Designing a minibinder against a Chitinophaga acyltransferase

The target is an acyltransferase from Chitinophaga, possibly a single domain of the enzyme. Its site comprises two helical stretches and the loop between them, where hydrophobic side chains lie among positively charged ones.

Target sequence: MKYALITGFIKRLPDSRFFGLKAKLWRSAGQDVHPSCRLFSTVRISQAIRLSVGEDTFIGHDTVILGGRSFVRIGARCDISSRVNIITGTHELDPAGPRMAGRPQSLDITIGNGVWIGVGATILGGVTIGDMAMIAAGSVVSKNVPPYTIVGGVPAKPIRSFDPETGSWIKDAAIFKTL

Starting binder, 77 residues: SEDEDESEEEEDARLDKEGMELMDYLIERGFFRLAAMGDPEPLLAMPAFFHDLAAGRASLEELKRQADEFLAEYRRR

Predicted complex (target, then binder):
Amino acid sequence: MKYALITGFIKRLPDSRFFGLKAKLWRSAGQDVHPSCRLFSTVRISQAIRLSVGEDTFIGHDTVILGGRSFVRIGARCDISSRVNIITGTHELDPAGPRMAGRPQSLDITIGNGVWIGVGATILGGVTIGDMAMIAAGSVVSKNVPPYTIVGGVPAKPIRSFDPETGSWIKDAAIFKTL
Amino acid sequence: SEDEDESEEEEDARLDKEGMELMDYLIERGFFRLAAMGDPEPLLAMPAFFHDLAAGRASLEELKRQADEFLAEYRRR
Repeated sequence: MKYALITGFIKRLPDSRFFGLKAKLWRSAGQDVHPSCRLFSTVRISQAIRLSVGEDTFIGHDTVILGGRSFVRIGARCDISSRVNIITGTHELDPAGPRMAGRPQSLDITIGNGVWIGVGATILGGVTIGDMAMIAAGSVVSKNVPPYTIVGGVPAKPIRSFDPETGSWIKDAAIFKTL
Repeated sequence: SEDEDESEEEEDARLDKEGMELMDYLIERGFFRLAAMGDPEPLLAMPAFFHDLAAGRASLEELKRQADEFLAEYRRR
């Protein structure tokens, strides 16, 4: 009841205003949202998820964080665009049973620091996204993304990586071999 | 860039501070408590105060008075 009251109130606040107040309200609801975060009012977070969001992270309009009991960690200075789906919930495949969606499960998701997730992307359960990665708009990420790596597509594949030691972009040769 | 011109970041910070003060006021007056007791009407009325504050239609002090007036009228029912 407390979670539903607080989140129901947040949804009715001005969408792009009162970000500090909304972060405080999320903390009152039991979600570890850093005070400097900017979450739009339309962001939805399942009660069963234990969310942490680091400093100065932005989460855009209609982005959802859904699943059963699981952890979602989002680092600092992330730019998570609108209509992103962060989904820990899934099922075991059960072709021998009465329905393919067998035992429900929720798999943790970790998003590092400085990550940019484009509009409409989907992050599936069990994925770790490394620091400074970029997820192209509309992508479906089903595998881990290394740091400083741009991925895109359905399913998402590496497009290029930045090497912070040389300060240069590297085009992933493996991508060309699979195309 | 005049001293009187509030940047978007300064406006956001001011509204956020005023929103927190308004929230504390509404909590003290029992808006959430009534909803938790099964009477959601005051809680459902609260968002309008925040929309008025964000739009500049009323000052924080005016909204505090409006909240008191809302509760006074509500209790007469």

All structures and outcomes here are computed predictions, not laboratory measurements. Each round makes substitutions in the binder and compares the result with the reference, the best design so far.

Initially, the binder's first helix presents Glu11, Asp12 and Leu15 to target Arg17, and Asp16 to the backbone of target Gly20 and Leu21. Binder Met20, Met23, Phe32 and Phe50 cover a hydrophobic patch that includes target Phe9, Phe18 and Leu21.

Round 1, p.Asp24Glu + p.Leu43Ile + p.Leu44Ser, comes out about level in the prediction. The longer Glu24 forms a salt bridge with target Lys24, Ile43 keeps the contact with target Leu5, and the backbone of Ser44 hydrogen-bonds to target Arg12. These new contacts bring no net gain, and the reference stands.

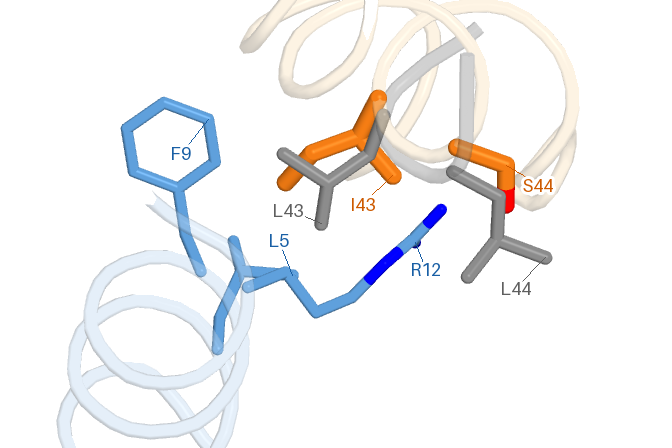
p.Leu43Ile and p.Leu44Ser near target Leu5, Phe9 and Arg12, with old side chains gray, new ones orange and target residues blue. In every panel, a dashed line is a polar contact in that particular model; the text follows the consensus of the predictions, so the two can differ.

Round 2, p.Asp16Met + p.Ala35Trp, is predicted to destabilize the complex greatly. No reliable binding pose emerges, so explanations are tentative. Methionine cannot replace the hydrogen bonds from Asp16 to the target backbone, and tryptophan may crowd target Leu5, which Ala35 only grazes.

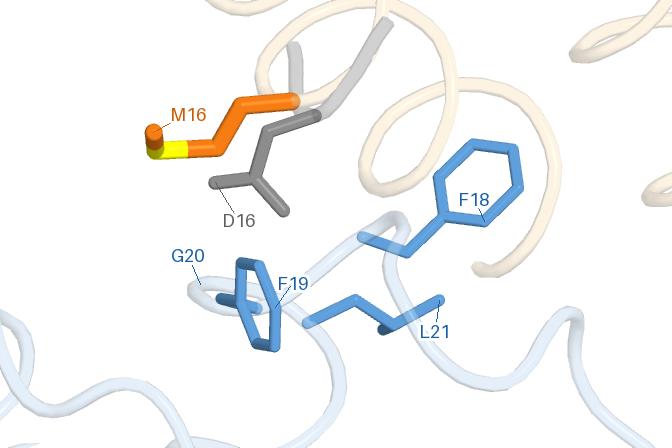
p.Asp16Met beside target Phe18, Phe19, Gly20 and Leu21.

In round 3, p.Pro47Phe + p.Phe50Tyr comes out behind in the prediction. Both third-helix positions keep their partners: target Phe9 and Arg12 for position 47, and target Phe9, Leu13, Phe18 and Leu21 for position 50. The contacts leave the loss unexplained, though added bulk or a hydroxyl in hydrophobic surroundings could be costly.

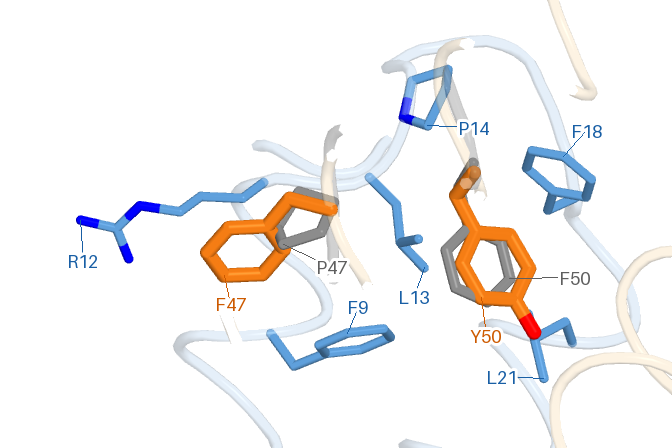
p.Pro47Phe and p.Phe50Tyr with target Phe9, Arg12, Leu13, Pro14, Phe18 and Leu21.

Round 4, p.Ile27Val + p.Leu44Asp, is predicted to stabilize the complex. Leu44 hardly reaches target Arg12, whereas Asp44 forms a salt bridge with it. Position 27 has no lasting target contact with either residue, so charge pairing is the likelier cause, although it is not tested alone. Both substitutions enter the reference.

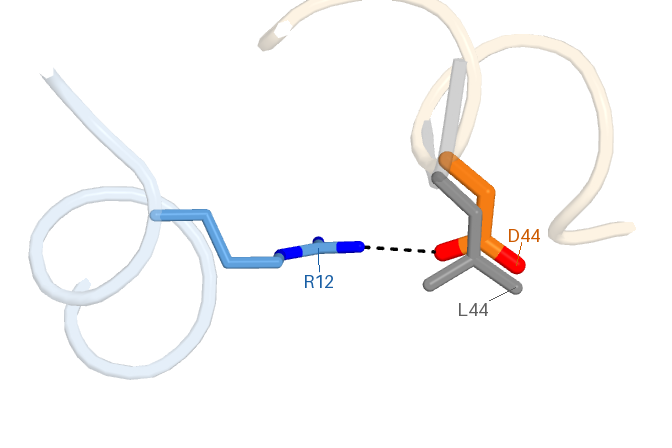
p.Leu44Asp beside target Arg12.

With p.Leu15Phe + p.Asp16Glu, round 5 falls behind in the prediction. Phe15 still rests against target Arg17. Glu16 keeps the backbone hydrogen bonds and adds one to target Phe19, while binder Met20 gains contact with target Lys24. The contacts do not account for the decline, a reminder that more of them need not mean a better fit.

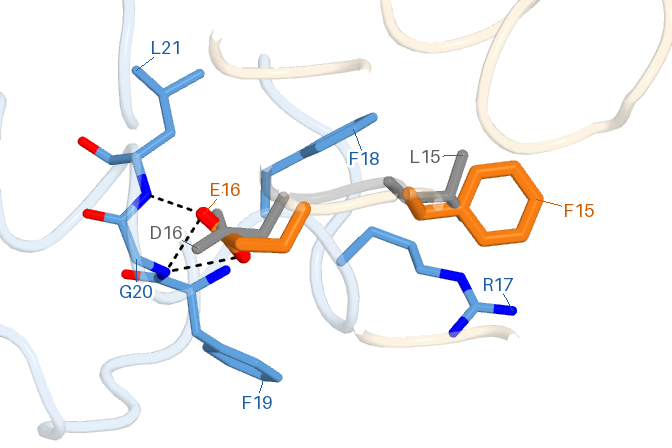
p.Leu15Phe and p.Asp16Glu along target Arg17 to Leu21.

Round 6, p.Asp16His + p.Met20Ser, comes out far behind in the prediction. His16 touches target Gly20 but makes none of the aspartate's hydrogen bonds, and the short Ser20 loses methionine's packing against target Gly20 and Leu21. The first helix thus gives up polar and hydrophobic contacts together.

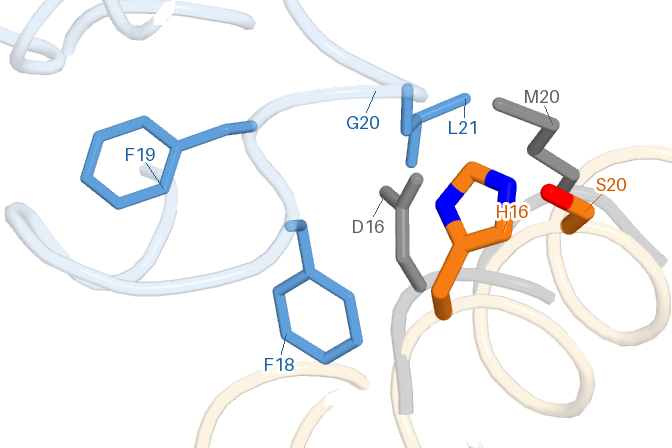
p.Asp16His and p.Met20Ser near target Phe18 to Leu21.

For round 7, p.Glu11Arg + p.Met20Tyr + p.Asp24Gln, the prediction is a less stable complex. Arg11 puts a positive charge near target Arg17 in place of a salt bridge. Tyr20 lies against target Leu21 and Lys24 but leaves target Gly20, and neutral Gln24 loses the salt bridge that Asp24 makes with target Lys24 in the current reference. Binder Asp16 gains a hydrogen bond to the backbone of target Phe19, evidently without compensating.

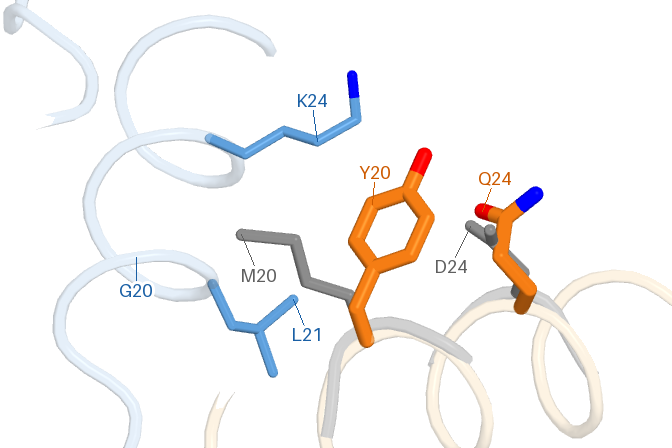
p.Met20Tyr and p.Asp24Gln with target Gly20, Leu21 and Lys24.

Round 8, p.Glu2Pro + p.Glu11Arg + p.Lys17Arg, leaves predicted stability essentially unchanged, and the reference stays. Binder positions 2 and 17 make no steady target contact. Arg11 again approaches target Arg17, which suggests that the Glu11 salt bridge is dispensable and that round 7 suffers mainly from its other substitutions.

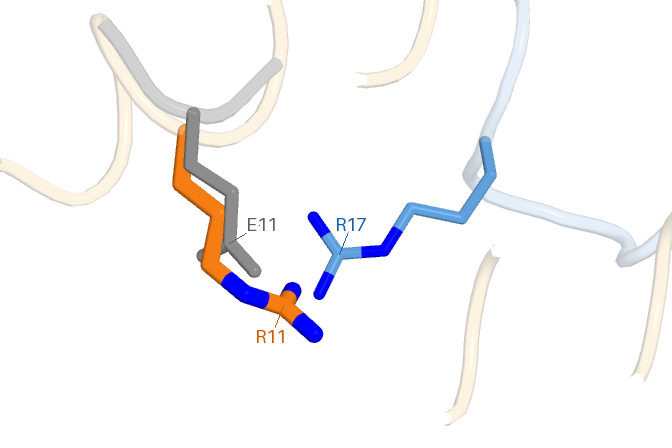
p.Glu11Arg beside target Arg17.

In round 9, p.Pro40Met + p.Asp44Leu + p.Ala54Gly is predicted to destabilize the complex. Met40 gains contact with target Leu5, but Leu44 gives up the salt bridge to target Arg12, and Gly54 lacks the methyl group that rests on target Pro14 and Phe18. The bridge from binder Asp24 to target Lys24 also disappears. The result fits a useful role for Asp44 without isolating it.

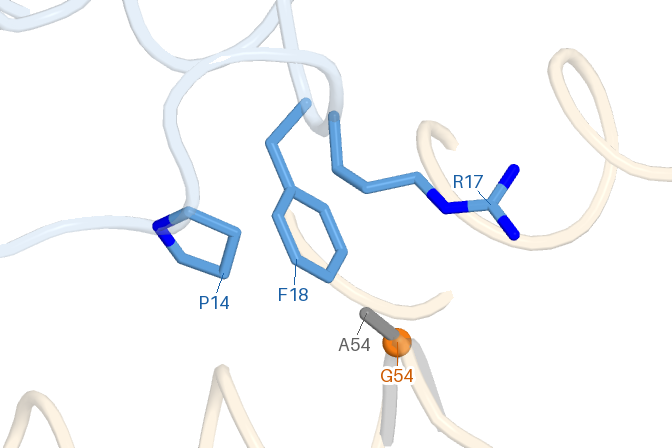
p.Ala54Gly near target Pro14, Arg17 and Phe18.

Round 10, p.Met20Gly + p.Phe50Val, trails the reference by a wide margin in the prediction. Gly20 of the binder only brushes target Leu21. Val50 retains target Leu13 and Phe18 but reaches neither target Phe9 nor Leu21, and binder Leu43 loses the contact it has acquired with target Phe9. Shrinking both side chains probably leaves the hydrophobic center poorly filled.

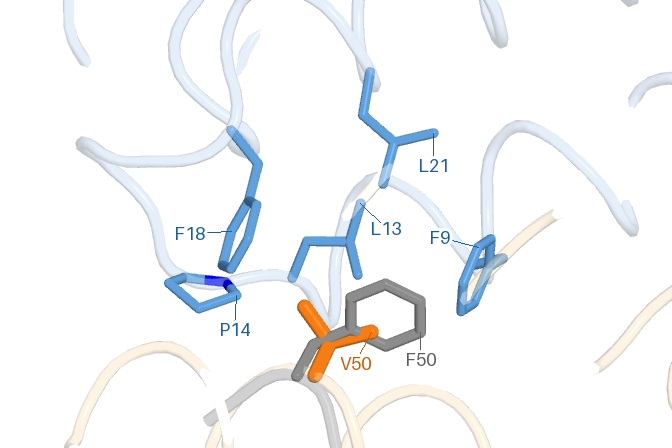
p.Phe50Val with target Phe9, Leu13, Pro14, Phe18 and Leu21.

Round 11, p.Leu15Phe + p.Leu43Ala + p.Phe50Arg, is predicted to destabilize the complex severely. The binder has no dependable placement, so its new contacts are unknown. Plausibly, Arg50 forces a charge into the hydrophobic patch while Ala43 withdraws packing from target Phe9.

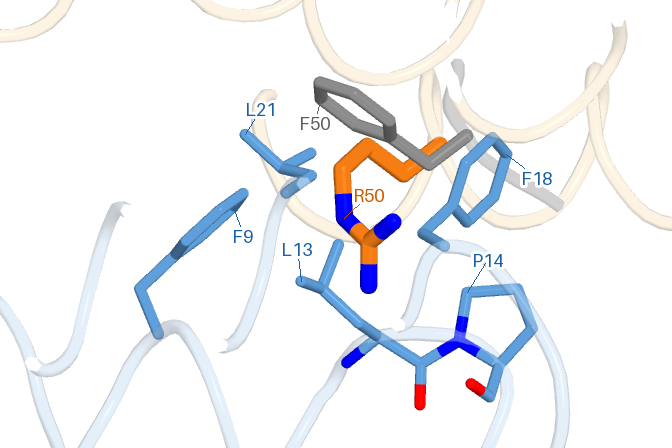
p.Phe50Arg, overlaid on the reference pose, with target Phe9, Leu13, Pro14, Phe18 and Leu21.

With p.Lys17Arg + p.Ala35Tyr + p.Pro47Ala, round 12 comes out ahead in the prediction. Tyr35, on the second helix, keeps alanine's packing against target Leu5 and adds a hydrogen bond to its backbone. Ala47 leaves target Phe9 but stays against target Arg12, which binder Leu43 now also contacts. Binder Arg17 remains off the interface, and Asp24 loses its bridge to target Lys24. The tyrosine is an appealing explanation, but the credit cannot be divided. All three substitutions join the reference.

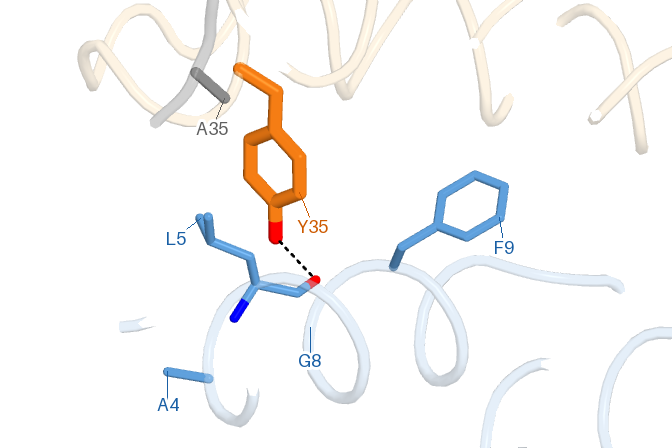
p.Ala35Tyr beside target Ala4, Leu5, Gly8 and Phe9.

Round 13, p.Asp16Asn + p.Met23Asn + p.Phe32Val, comes out far behind in the prediction. Uncharged Asn16 hydrogen-bonds to the backbone of target Phe19 and Gly20 but no longer to target Leu21. Asn23 and Val32 both lose target Phe9, probably exposing its ring, and binder Tyr35 loses its hydrogen bond. New contacts from binder Met20 and Asp24 to target Lys24 do not make up the difference.

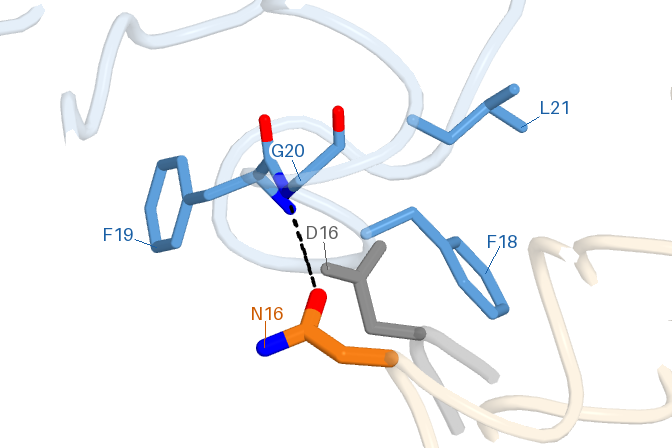
p.Asp16Asn alongside target Phe18 to Leu21.

In round 14, p.Asp16Phe + p.Tyr35Phe + p.Leu43Val is predicted to destabilize the complex sharply. The phenylalanines still touch target Gly20 and Leu5, respectively, but neither side chain can hydrogen-bond to the backbone there. Val43 loses target Phe9, and binder Met20 loses target Gly20. Hydrophobic contact appears to be a poor replacement for these polar interactions.

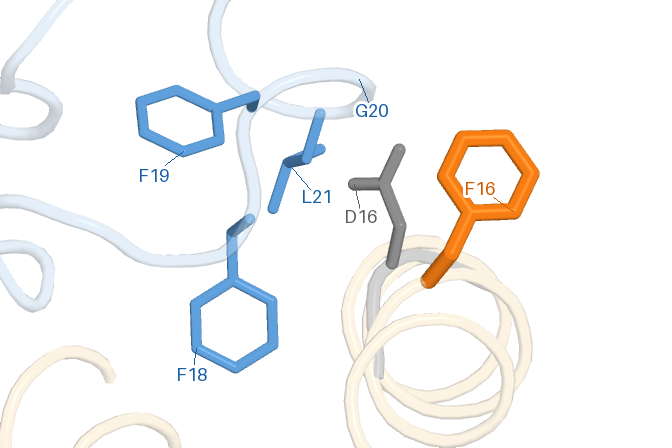
p.Asp16Phe near target Phe18 to Leu21.

Round 15, p.Asp12His + p.Leu43Val + p.Phe50Met, falls behind in the prediction. His12 lies against target Arg17 without the former salt bridge, while Val43 this time keeps both its partners. Met50 misses target Phe9 and Leu21, suggesting that a flexible chain cannot span the patch as a ring does. Binder Tyr35 also loses its hydrogen bond.

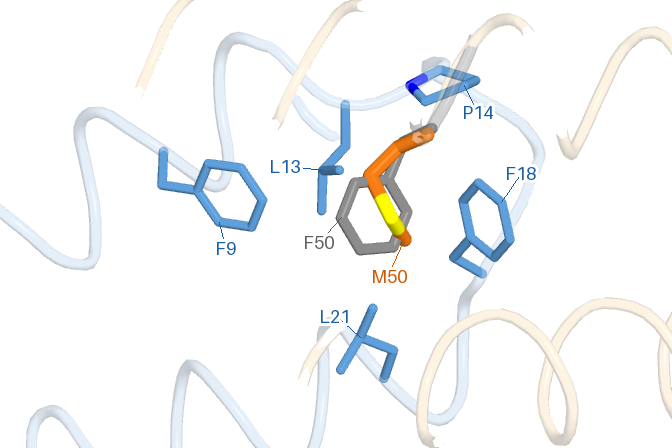
p.Phe50Met with target Phe9, Leu13, Pro14, Phe18 and Leu21.

The best design is that of round 12, carrying p.Lys17Arg + p.Ile27Val + p.Ala35Tyr + p.Leu44Asp + p.Pro47Ala. It comes out far ahead of the start in the prediction, with a confidently modelled interface.

Final binder: SEDEDESEEEEDARLDREGMELMDYLVERGFFRLYAMGDPEPLDAMAAFFHDLAAGRASLEELKRQADEFLAEYRRR

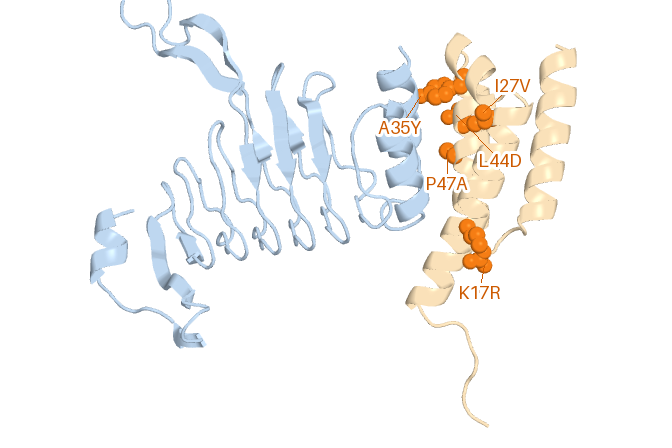
The final complex, with the target pale blue, the binder pale orange and side chains that differ from the start as orange spheres.

For this target, the predictions favor a well-filled hydrophobic center: binder Phe50 spanning target Phe9, Leu13, Phe18 and Leu21, supported by binder Met20, Met23, Phe32, Leu43 and Met46. Around it they favor binder Asp16 against the backbone of target Gly20 and Leu21, Tyr35 at target Leu5, and Asp44 and Asp12 opposite target Arg12 and Arg17, respectively, with small alanines at binder positions 47 and 54. Salt bridges from binder positions 11 and 24 seem optional. Since substitutions come in groups, each preference is an inference. The predictions disfavor replacing Asp16 or Phe50, even with close relatives, and putting small or polar side chains into the hydrophobic center.